# Nanobody mutations at the FliW interface

The target was flagellar biosynthesis protein FliW from an unclassified Helicobacter.

Target sequence: MIFEIVSPILGFEDIKVLELKKIDDFFVNITTNNGLSWTLVNPFVLRKYSFDIPLYAQILLDMQKDSSIEVYCMVVLQNPLEDSKVNFLAPLIFNMYNKKAIQVVFSSLDYPEFAKFQPLKEFVK

Starting nanobody (VHH), numbered sequentially: QVQLAESGGGLVQPGGSLRLSCSASGGTLAILLMGWYRQAPGKQRELVASITTDPNGVTNYADSVKGRFTISRDNVEKRVYLEMNNLKPEDTAVYYCNARTLGSEYWGQGTQVTVSS

In silico complex, binder last:
């Protein structure tokens, strides 16, 4: 499933298109047009997770009342696996209806329960 | 339920080489880490080598095998390989494939590696 990136992704600002491939209820892979692949995790299966989507992001996503939205967070896998990190402050939001995607970056001051490098092990086992 | 199929064990002379292979199939959860553990008679199972399944492929090796063993994976088939070179009698053990998902750990049946003159 191919998505248009409607705002630059932090650290990958030249990426305009993503292919999203679902692996399971927890993980998805994204593949960029320049050959990068990245693992994302569904934050809602890991923890209590909610945020207000900023108005600018709603407009860029062309969100409608019946839009199907999926949200995933970047994962940096480590070895040992227990050292892996999830970035809950910078979710990617996918509009499944019109195939637009955006990254939103939140301040930890506004969401003190979120962090850029939270250990994955805190949310499993 | 993830199922692991191992191959490649056997008998080899000291200084020889073997290549172990493990393929993963089934299951509903993503595999995040694959690797090899070994257990000699009377000893605890110990990590030999492991690799993450993301594009970075972060490896971890036991000190006793560094420089002699190499773990790699095939992105297409969810398969992991262990190239074992310069084998020593102390490498004699049952080698188990291991796979870890977010909340579960899976083991193969094991394959015997025997290094004997």
């Amino acid at each position: 499933m191919i998505f248009e990136i409607v705002s630059p992704i932090l650290g990958f600002e030249d990426i305009k298109v993503l292919e999203l491939k679902k692996i399971d209820d927890f993980f998805v892979n994204i593949t960029t047009n320049n050959g990068l692949s990245w693992t994302l995790v569904n934050p809602f299966v890991l923890r209590k997770y909610s945020f207000d989507i900023p108005l600018y992001a709603q407009i860029l996503l062309d969100m409608q009342k019946d839009s199907s939205i999926e949200v995933y967070c970047m994962v940096v896998l480590q070895n040992p696996l227990e050292d892996s990190k999830v970035n809950f402050l910078a979710p990617l939001i996918f509009n499944m209806y019109n195939k637009k995607a955006i990254q939103v970056v939140f301040s930890s001051l506004d969401y003190p329960e979120f962090a850029k490098f939270q250990p994955l092990k805190e949310f499993v086992k | 339920q993830v199922q692991l199929a191992e191959s490649g064990g056997g008998l080899v002379q000291p200084g020889g080489s073997l290549r172990l292979s493990c393929s993963a199939s089934g299951g509903t959860l993503a595999i995040l880490l694959m690797g090899w553990y070994r257990q000699a008679p009377g000893k605890q199972r110990e990590l030999v080598a492991s690799i993450t399944t993301d594009p970075n492929g972060v490896t971890n090796y036991a000190d006793s095998v560094k420089g002699r063993f190499t773990i790699s994976r095939d992105n297409v088939e969810k398969r992991v390989y262990l190239e074992m070179n310069n084998l020593k009698p102390e490498d004699t053990a049952v080698y188990y494939c291991n796979a870890r998902t977010l909340g579960s750990e899976y083991w193969g049946q094991g394959t015997q590696v025997t290094v004997s003159s």

All structures and binding effects described here were predicted by computation rather than measured in a laboratory.

Round 1. L29S, in CDR1, was predicted to improve binding over the starting design. The leucine had rested against target F26, whereas the serine met target N29. Other contacts moved too: binder L32 traded target F27 for T39, binder P55 gained target F12 and L36, and binder A30 lost target F27 and a backbone hydrogen bond to target D24. The smaller side chain may have let the nanobody settle into a better position. This variant became the reference, the best design so far and the base for further mutations.

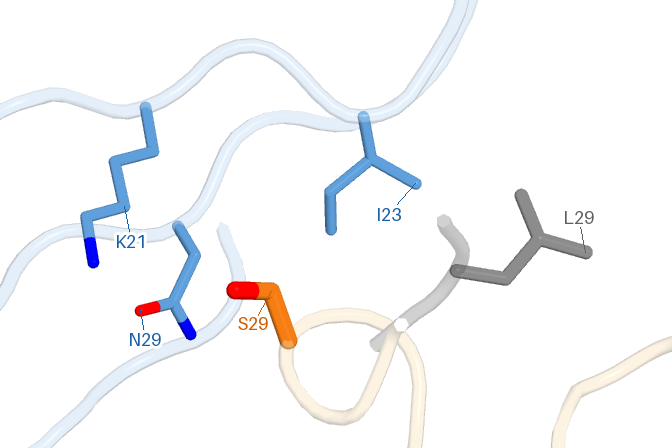
L29S near target K21, I23 and N29, with the old binder laid onto the new pose (old side chain gray, new one orange, target residues blue). Dashes in these pictures mark polar contacts in a single prediction; the description keeps to bonds found in a majority of the models.

Round 2. With P55Q in CDR2, predicted affinity decreased sharply. The proline had sat against a hydrophobic cluster of target F12, L36 and W38, and the variant could not be placed on FliW with confidence. A polar amide probably suited this patch poorly, and the loop may also have missed the rigidity of proline. P55 was kept.

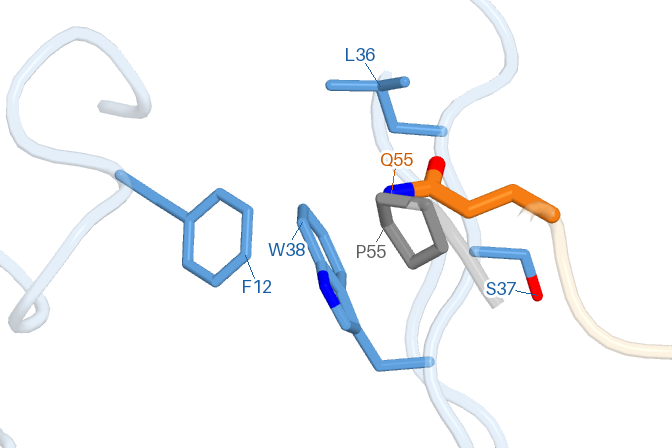
P55Q beside target F12, L36, S37 and W38.

Round 3. A30S/V58I was predicted to impair binding severely. In the reference, A30 in CDR1 touched target I23, while V58 in CDR2 lay against target N79 and formed a backbone hydrogen bond with it. The variant gave no reliable pose. Added polarity beside the target isoleucine or added bulk beside the asparagine could have been responsible, but the two effects could not be separated. Both mutations were dropped.

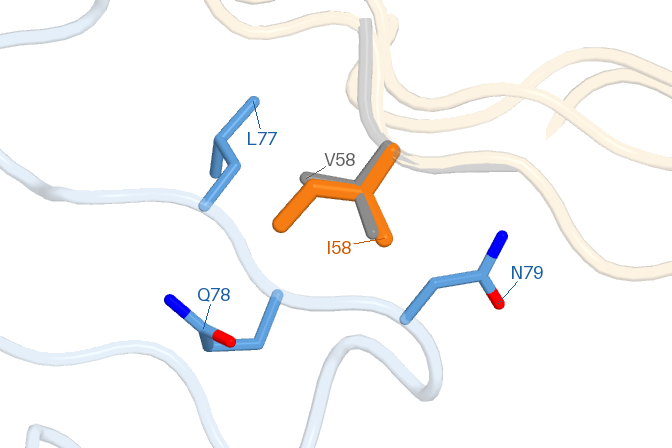
V58I near target L77, Q78 and N79, with the variant laid onto the earlier design's pose.

Round 4. L33I/T59Y was predicted to diminish binding. At CDR1 position 33, isoleucine retained the leucine's contact with target L81 and also reached target N79. At CDR2 position 59, tyrosine only grazed target N79, as threonine had. These contacts did not explain the decline, and the reference stayed as it was.

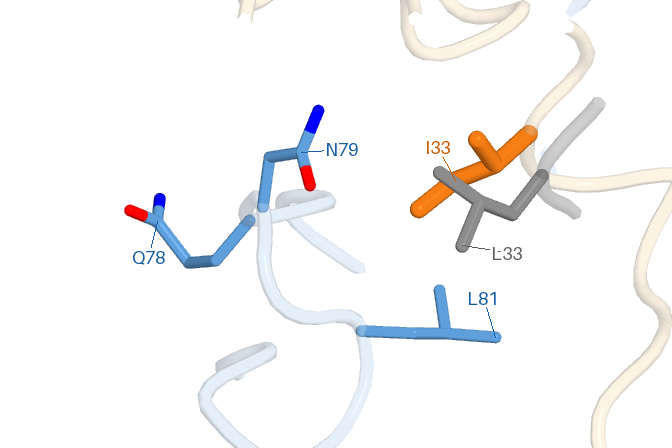
L33I alongside target Q78, N79 and L81.

Round 5. Predicted affinity decreased greatly with the CDR2 mutation D54S. Aspartate and serine both leaned on target L77, so the contacts offered no clear cause. Aspartate often stabilizes turns, and it may have helped shape the loop next to binder P55. D54 was retained.

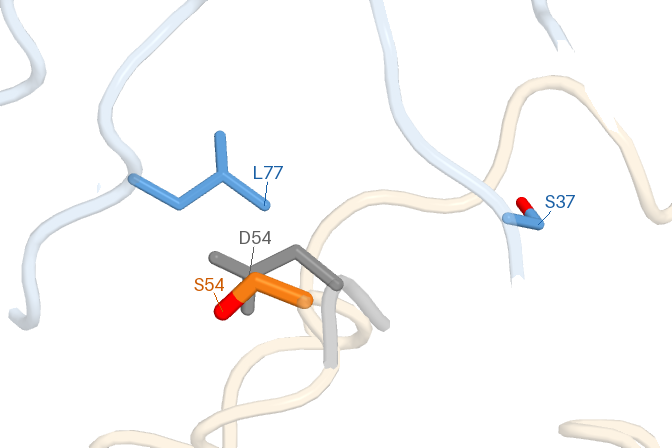
D54S with target S37 and L77.

Round 6. L33F, in CDR1, was predicted to impair binding strongly. The leucine had made a hydrophobic contact with target L81, and with phenylalanine no dependable arrangement of the complex emerged. Although also hydrophobic, the rigid ring may have been too large for the space. The mutation was discarded.

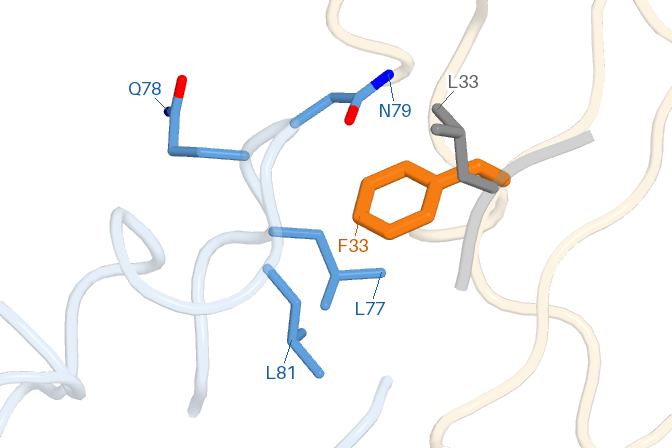
L33F among target L77, Q78, N79 and L81.

Round 7. S29R decreased predicted affinity. Serine had touched target N29, while arginine lay against target D24. Several contacts reverted to those of the starting design: binder A30 regained its backbone hydrogen bond to target D24, binder L32 returned from target T39 to F27, and binder L102 met target F26 again. Binder P55 also lost target F12. A long side chain here seemed to undo much of the shift seen in round 1, and S29 stayed.

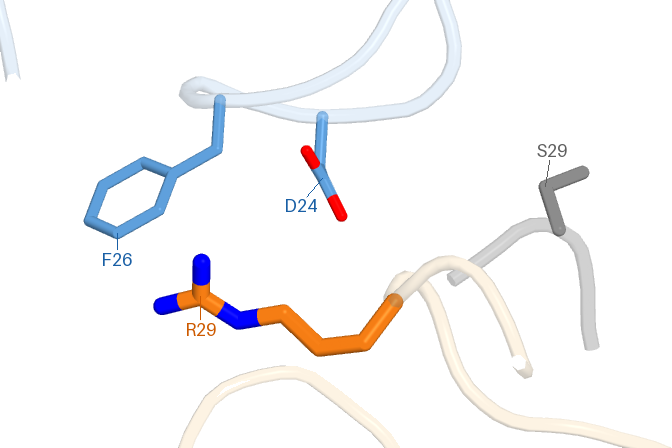
S29R near target D24 and F26, with the old binder superimposed on the new pose.

Round 8. For I51N/R100Y, the prediction was a large decrease in affinity. I51 in CDR2 had only brushed target N79, whereas R100 in CDR3 had formed a salt bridge with target E82. The variant had no trustworthy pose. Tyrosine could not supply that charge pair, and asparagine may have disturbed a position that usually faces a nanobody's hydrophobic core. Neither mutation could be blamed alone, and neither was kept.

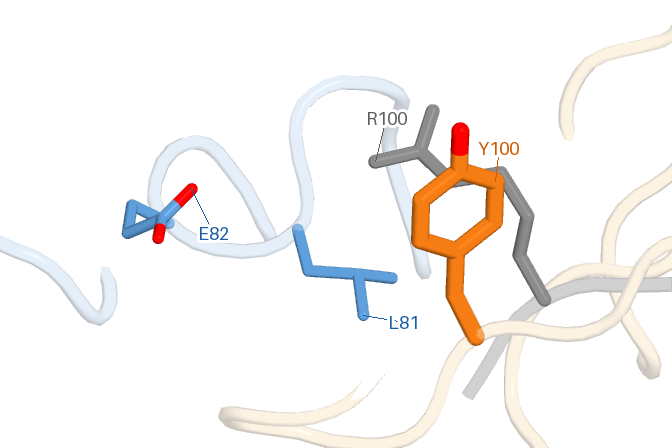
R100Y next to target L81 and E82.

Round 9. R100K/L102W, both in CDR3, was predicted to boost binding greatly. Lysine gave up the arginine's salt bridge to target E82 and made only glancing contact with target L81. At binder position 102, leucine had touched target F27 and L120; tryptophan held these and extended to target L81, E82, K121 and V124. The broad indole ring plausibly covered enough of this largely hydrophobic surface to outweigh the lost salt bridge, although neither mutation was tested alone. Both were carried into the new reference.

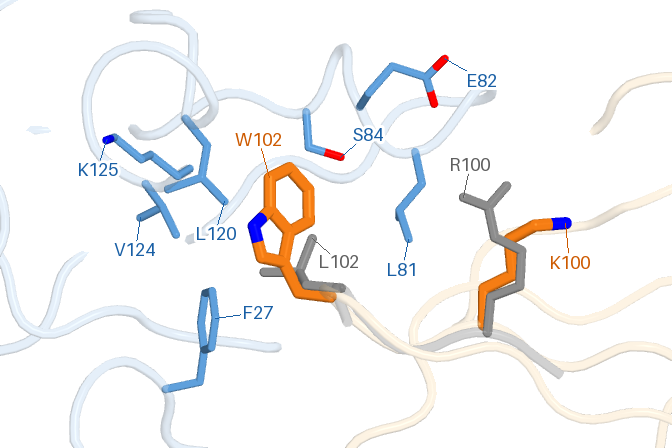
R100K/L102W with target F27, L81, E82, S84, L120, V124 and K125.

Round 10. The CDR2 pair I51F/P55G was predicted to diminish binding substantially. Binder position 51 remained at the fringe of target N79. Glycine formed a backbone-to-backbone hydrogen bond with target S37 but lacked the proline's contacts with target F12, L36 and W38. Elsewhere, binder L33 gained target N79 and binder D54 gained target W38, while binder S29 lost target N29, binder W102 lost target E82, and binder S50 lost its backbone hydrogen bond to target N79. Poorer coverage of the hydrophobic cluster was a plausible cause, though the bulkier binder F51 may have contributed. The pair was set aside.

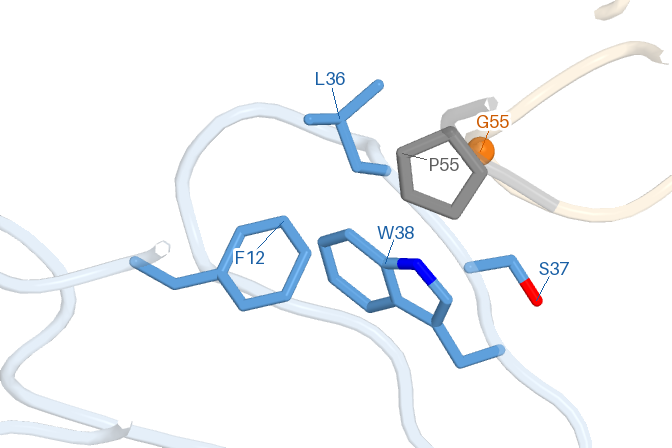
P55G beside target F12, L36, S37 and W38.

Round 11. S29R, now tried on the reference carrying K100 and W102, was predicted to impair binding severely. Arginine replaced the serine's contact with target N29 with a salt bridge to target D24, and binder P55 picked up target S37. Surface salt bridges often yield little because both charges must shed water, and this one apparently did not offset the cost of a long side chain. Serine was again retained.

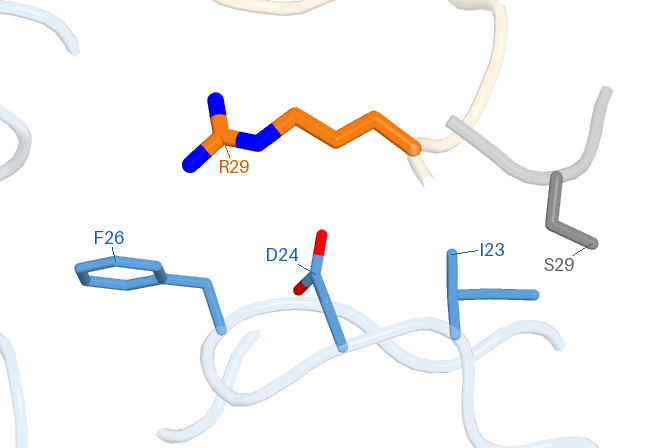
S29R near target I23, D24 and F26, with the old binder laid onto the new pose.

Round 12. Predicted affinity increased with G103F in CDR3. Glycine had made no lasting contact with FliW, whereas phenylalanine lay against target F26, F27 and V124. The neighboring binder W102 also touched target F27 and V124, so the ring appeared to extend an existing hydrophobic contact area while leaving the rest of the interface intact. This variant became the reference.

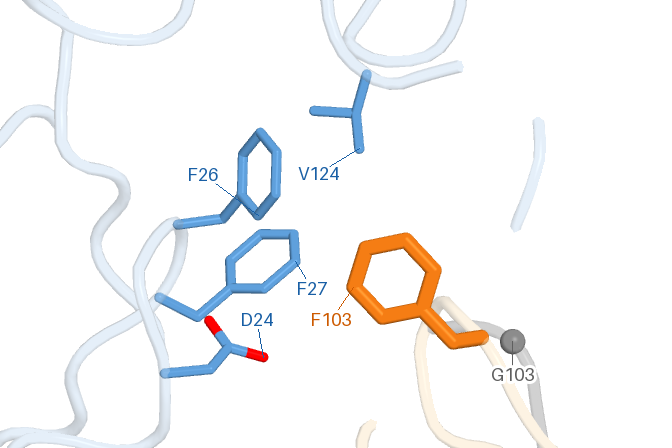
G103F with target D24, F26, F27 and V124.

Round 13. When L33F was repeated on this reference, predicted affinity decreased steeply. Leucine had touched only target L81, and the ring reached target Q78 and N79 as well. However, binder S50 and V58 lost their hydrogen bonds to target N79. The larger residue seemed to gain contact by crowding a polar network, consistent with the size problem suspected in round 6. L33 remained.

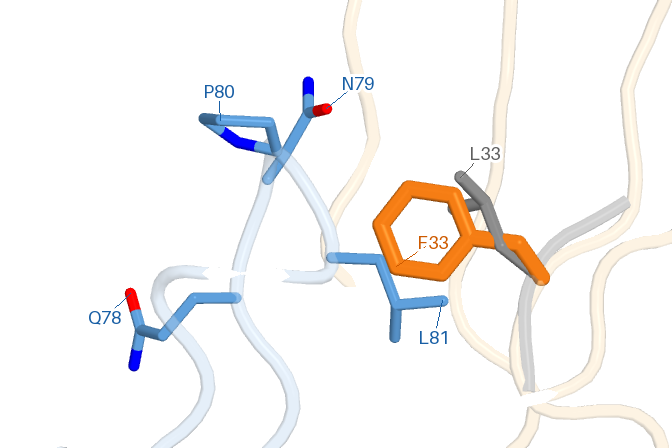
L33F against target Q78, N79, P80 and L81.

Round 14. K100E, in CDR3, was predicted to diminish binding drastically. The lysine had scarcely touched target L81, yet the glutamate variant could not be positioned reliably. The earlier salt bridge from binder R100 indicated that target E82 was within reach of this position, making repulsion between two negative charges a reasonable explanation. K100 was kept.

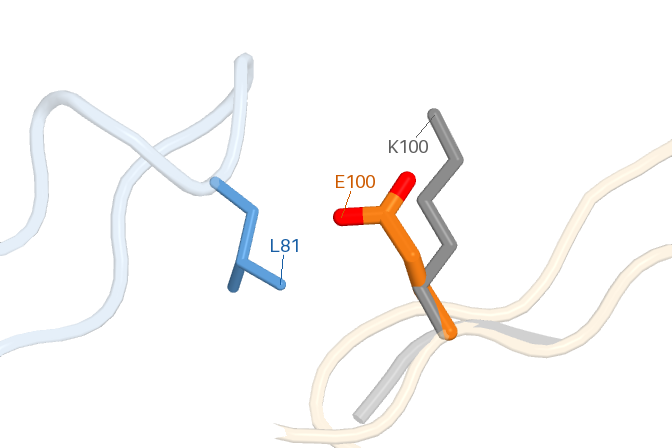
K100E near target L81, with the variant superimposed on the earlier design's pose.

Round 15. F103M was predicted to impair binding. Phenylalanine had engaged target F26, F27 and V124, but methionine, like the original glycine, found no stable contact. Hydrophobicity alone therefore seemed insufficient at this CDR3 position, where a flat ring probably fitted the target's phenylalanines better than a flexible chain. The reference retained F103.

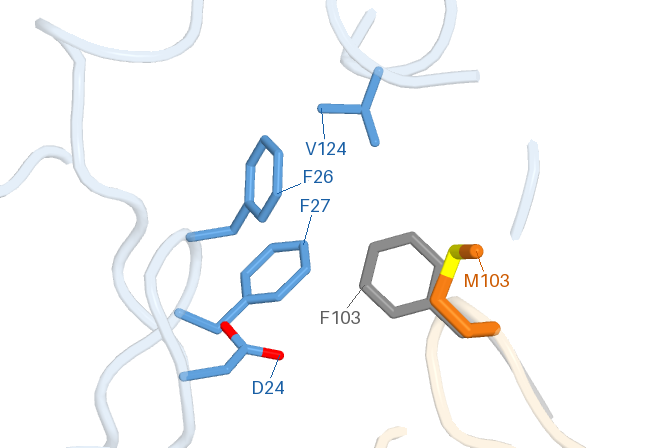
F103M alongside target D24, F26, F27 and V124.

Round 16. P55I led to a decrease in predicted affinity. Isoleucine preserved the proline's contacts with target F12, L36 and W38 and added a hydrogen bond between its backbone and that of target S37. Binder S29 gained a backbone hydrogen bond to target N29, but binder L33 lost target L81. Because the hydrophobic cluster was still covered, proline's advantage may have lain in the shape it gave CDR2. The mutation was not adopted.

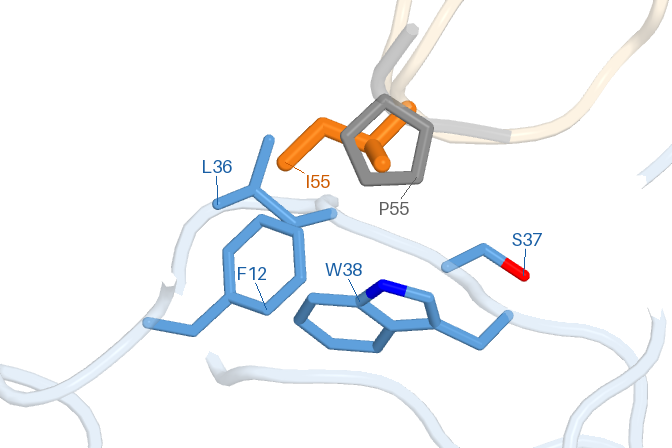
P55I among target F12, L36, S37 and W38.

Round 17. I51L left predicted affinity essentially unchanged. Both residues made only marginal contact with target N79. Binder T52 gained target Q78, while binder L33 lost target L81 and binder N60 lost target N79. This CDR2 position seemed to tolerate another aliphatic residue of the same size, but with no clear gain the reference kept I51.

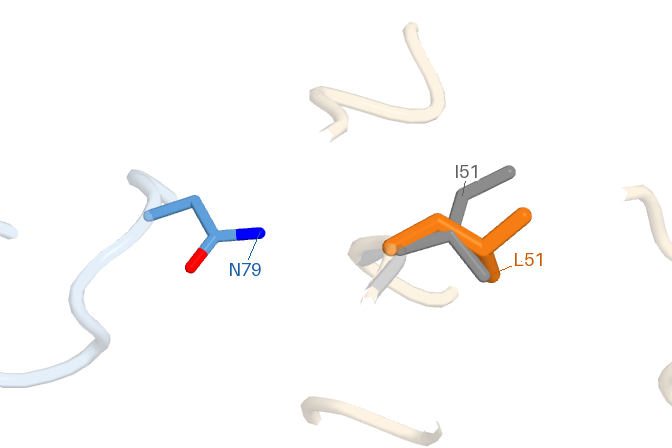
I51L next to target N79.

Round 18. A30D, in CDR1, was predicted to impair binding heavily. The alanine had rested on target I23, and no convincing pose was found with aspartate. A carboxylate would be poorly accommodated against that nonpolar side chain and might also be repelled by target D24. A30 was retained.

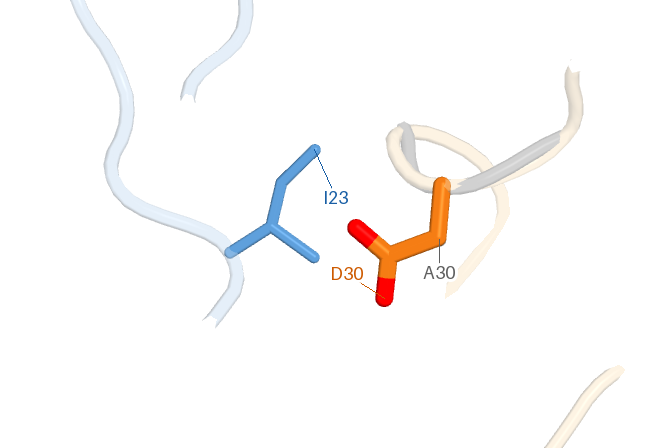
A30D near target I23, with the variant laid onto the earlier design's pose.

The best design overall was the reference established in round 12, carrying L29S/R100K/L102W/G103F. Its predicted affinity was far higher than that of the starting nanobody, and its interface was modelled with confidence.

Final sequence: QVQLAESGGGLVQPGGSLRLSCSASGGTSAILLMGWYRQAPGKQRELVASITTDPNGVTNYADSVKGRFTISRDNVEKRVYLEMNNLKPEDTAVYYCNAKTWFSEYWGQGTQVTVSS

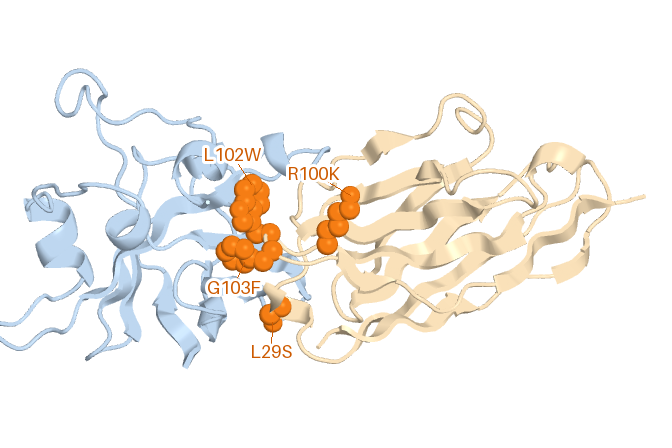
The whole final complex, with the target pale blue, the binder pale orange and the side chains changed by L29S/R100K/L102W/G103F as orange spheres.

Against FliW, the predictions favored aromatic side chains in CDR3 over the hydrophobic surface formed by target F26, F27, L81, L120 and V124. Binder F103 outperformed both glycine and methionine. Binder W102 spanned much of this surface, although its benefit was seen only together with K100. The salt bridge from binder position 100 to target E82 was dispensable in that pairing, but a negative charge at the position was strongly disfavored.

In CDR2, the predictions favored proline at position 55 against target F12, L36 and W38, and aspartate over serine at position 54 beside target L77. Binder S50 and V58 held target N79 through hydrogen bonds, with framework N60 alongside. In CDR1, the preferred residues were a small serine at position 29, a small nonpolar alanine at position 30 against target I23, and leucine at position 33 against target L81, next to binder L32 on target T39, L77 and L81.

The predictions argued against long side chains at binder position 29, acidic ones at 30 or 100, an aromatic ring at 33, and replacing the proline at 55. A new hydrogen bond or salt bridge was no guarantee of higher predicted affinity. Added bulk was favored where it covered the hydrophobic surface facing CDR3 and left the hydrogen bonds to target N79 undisturbed.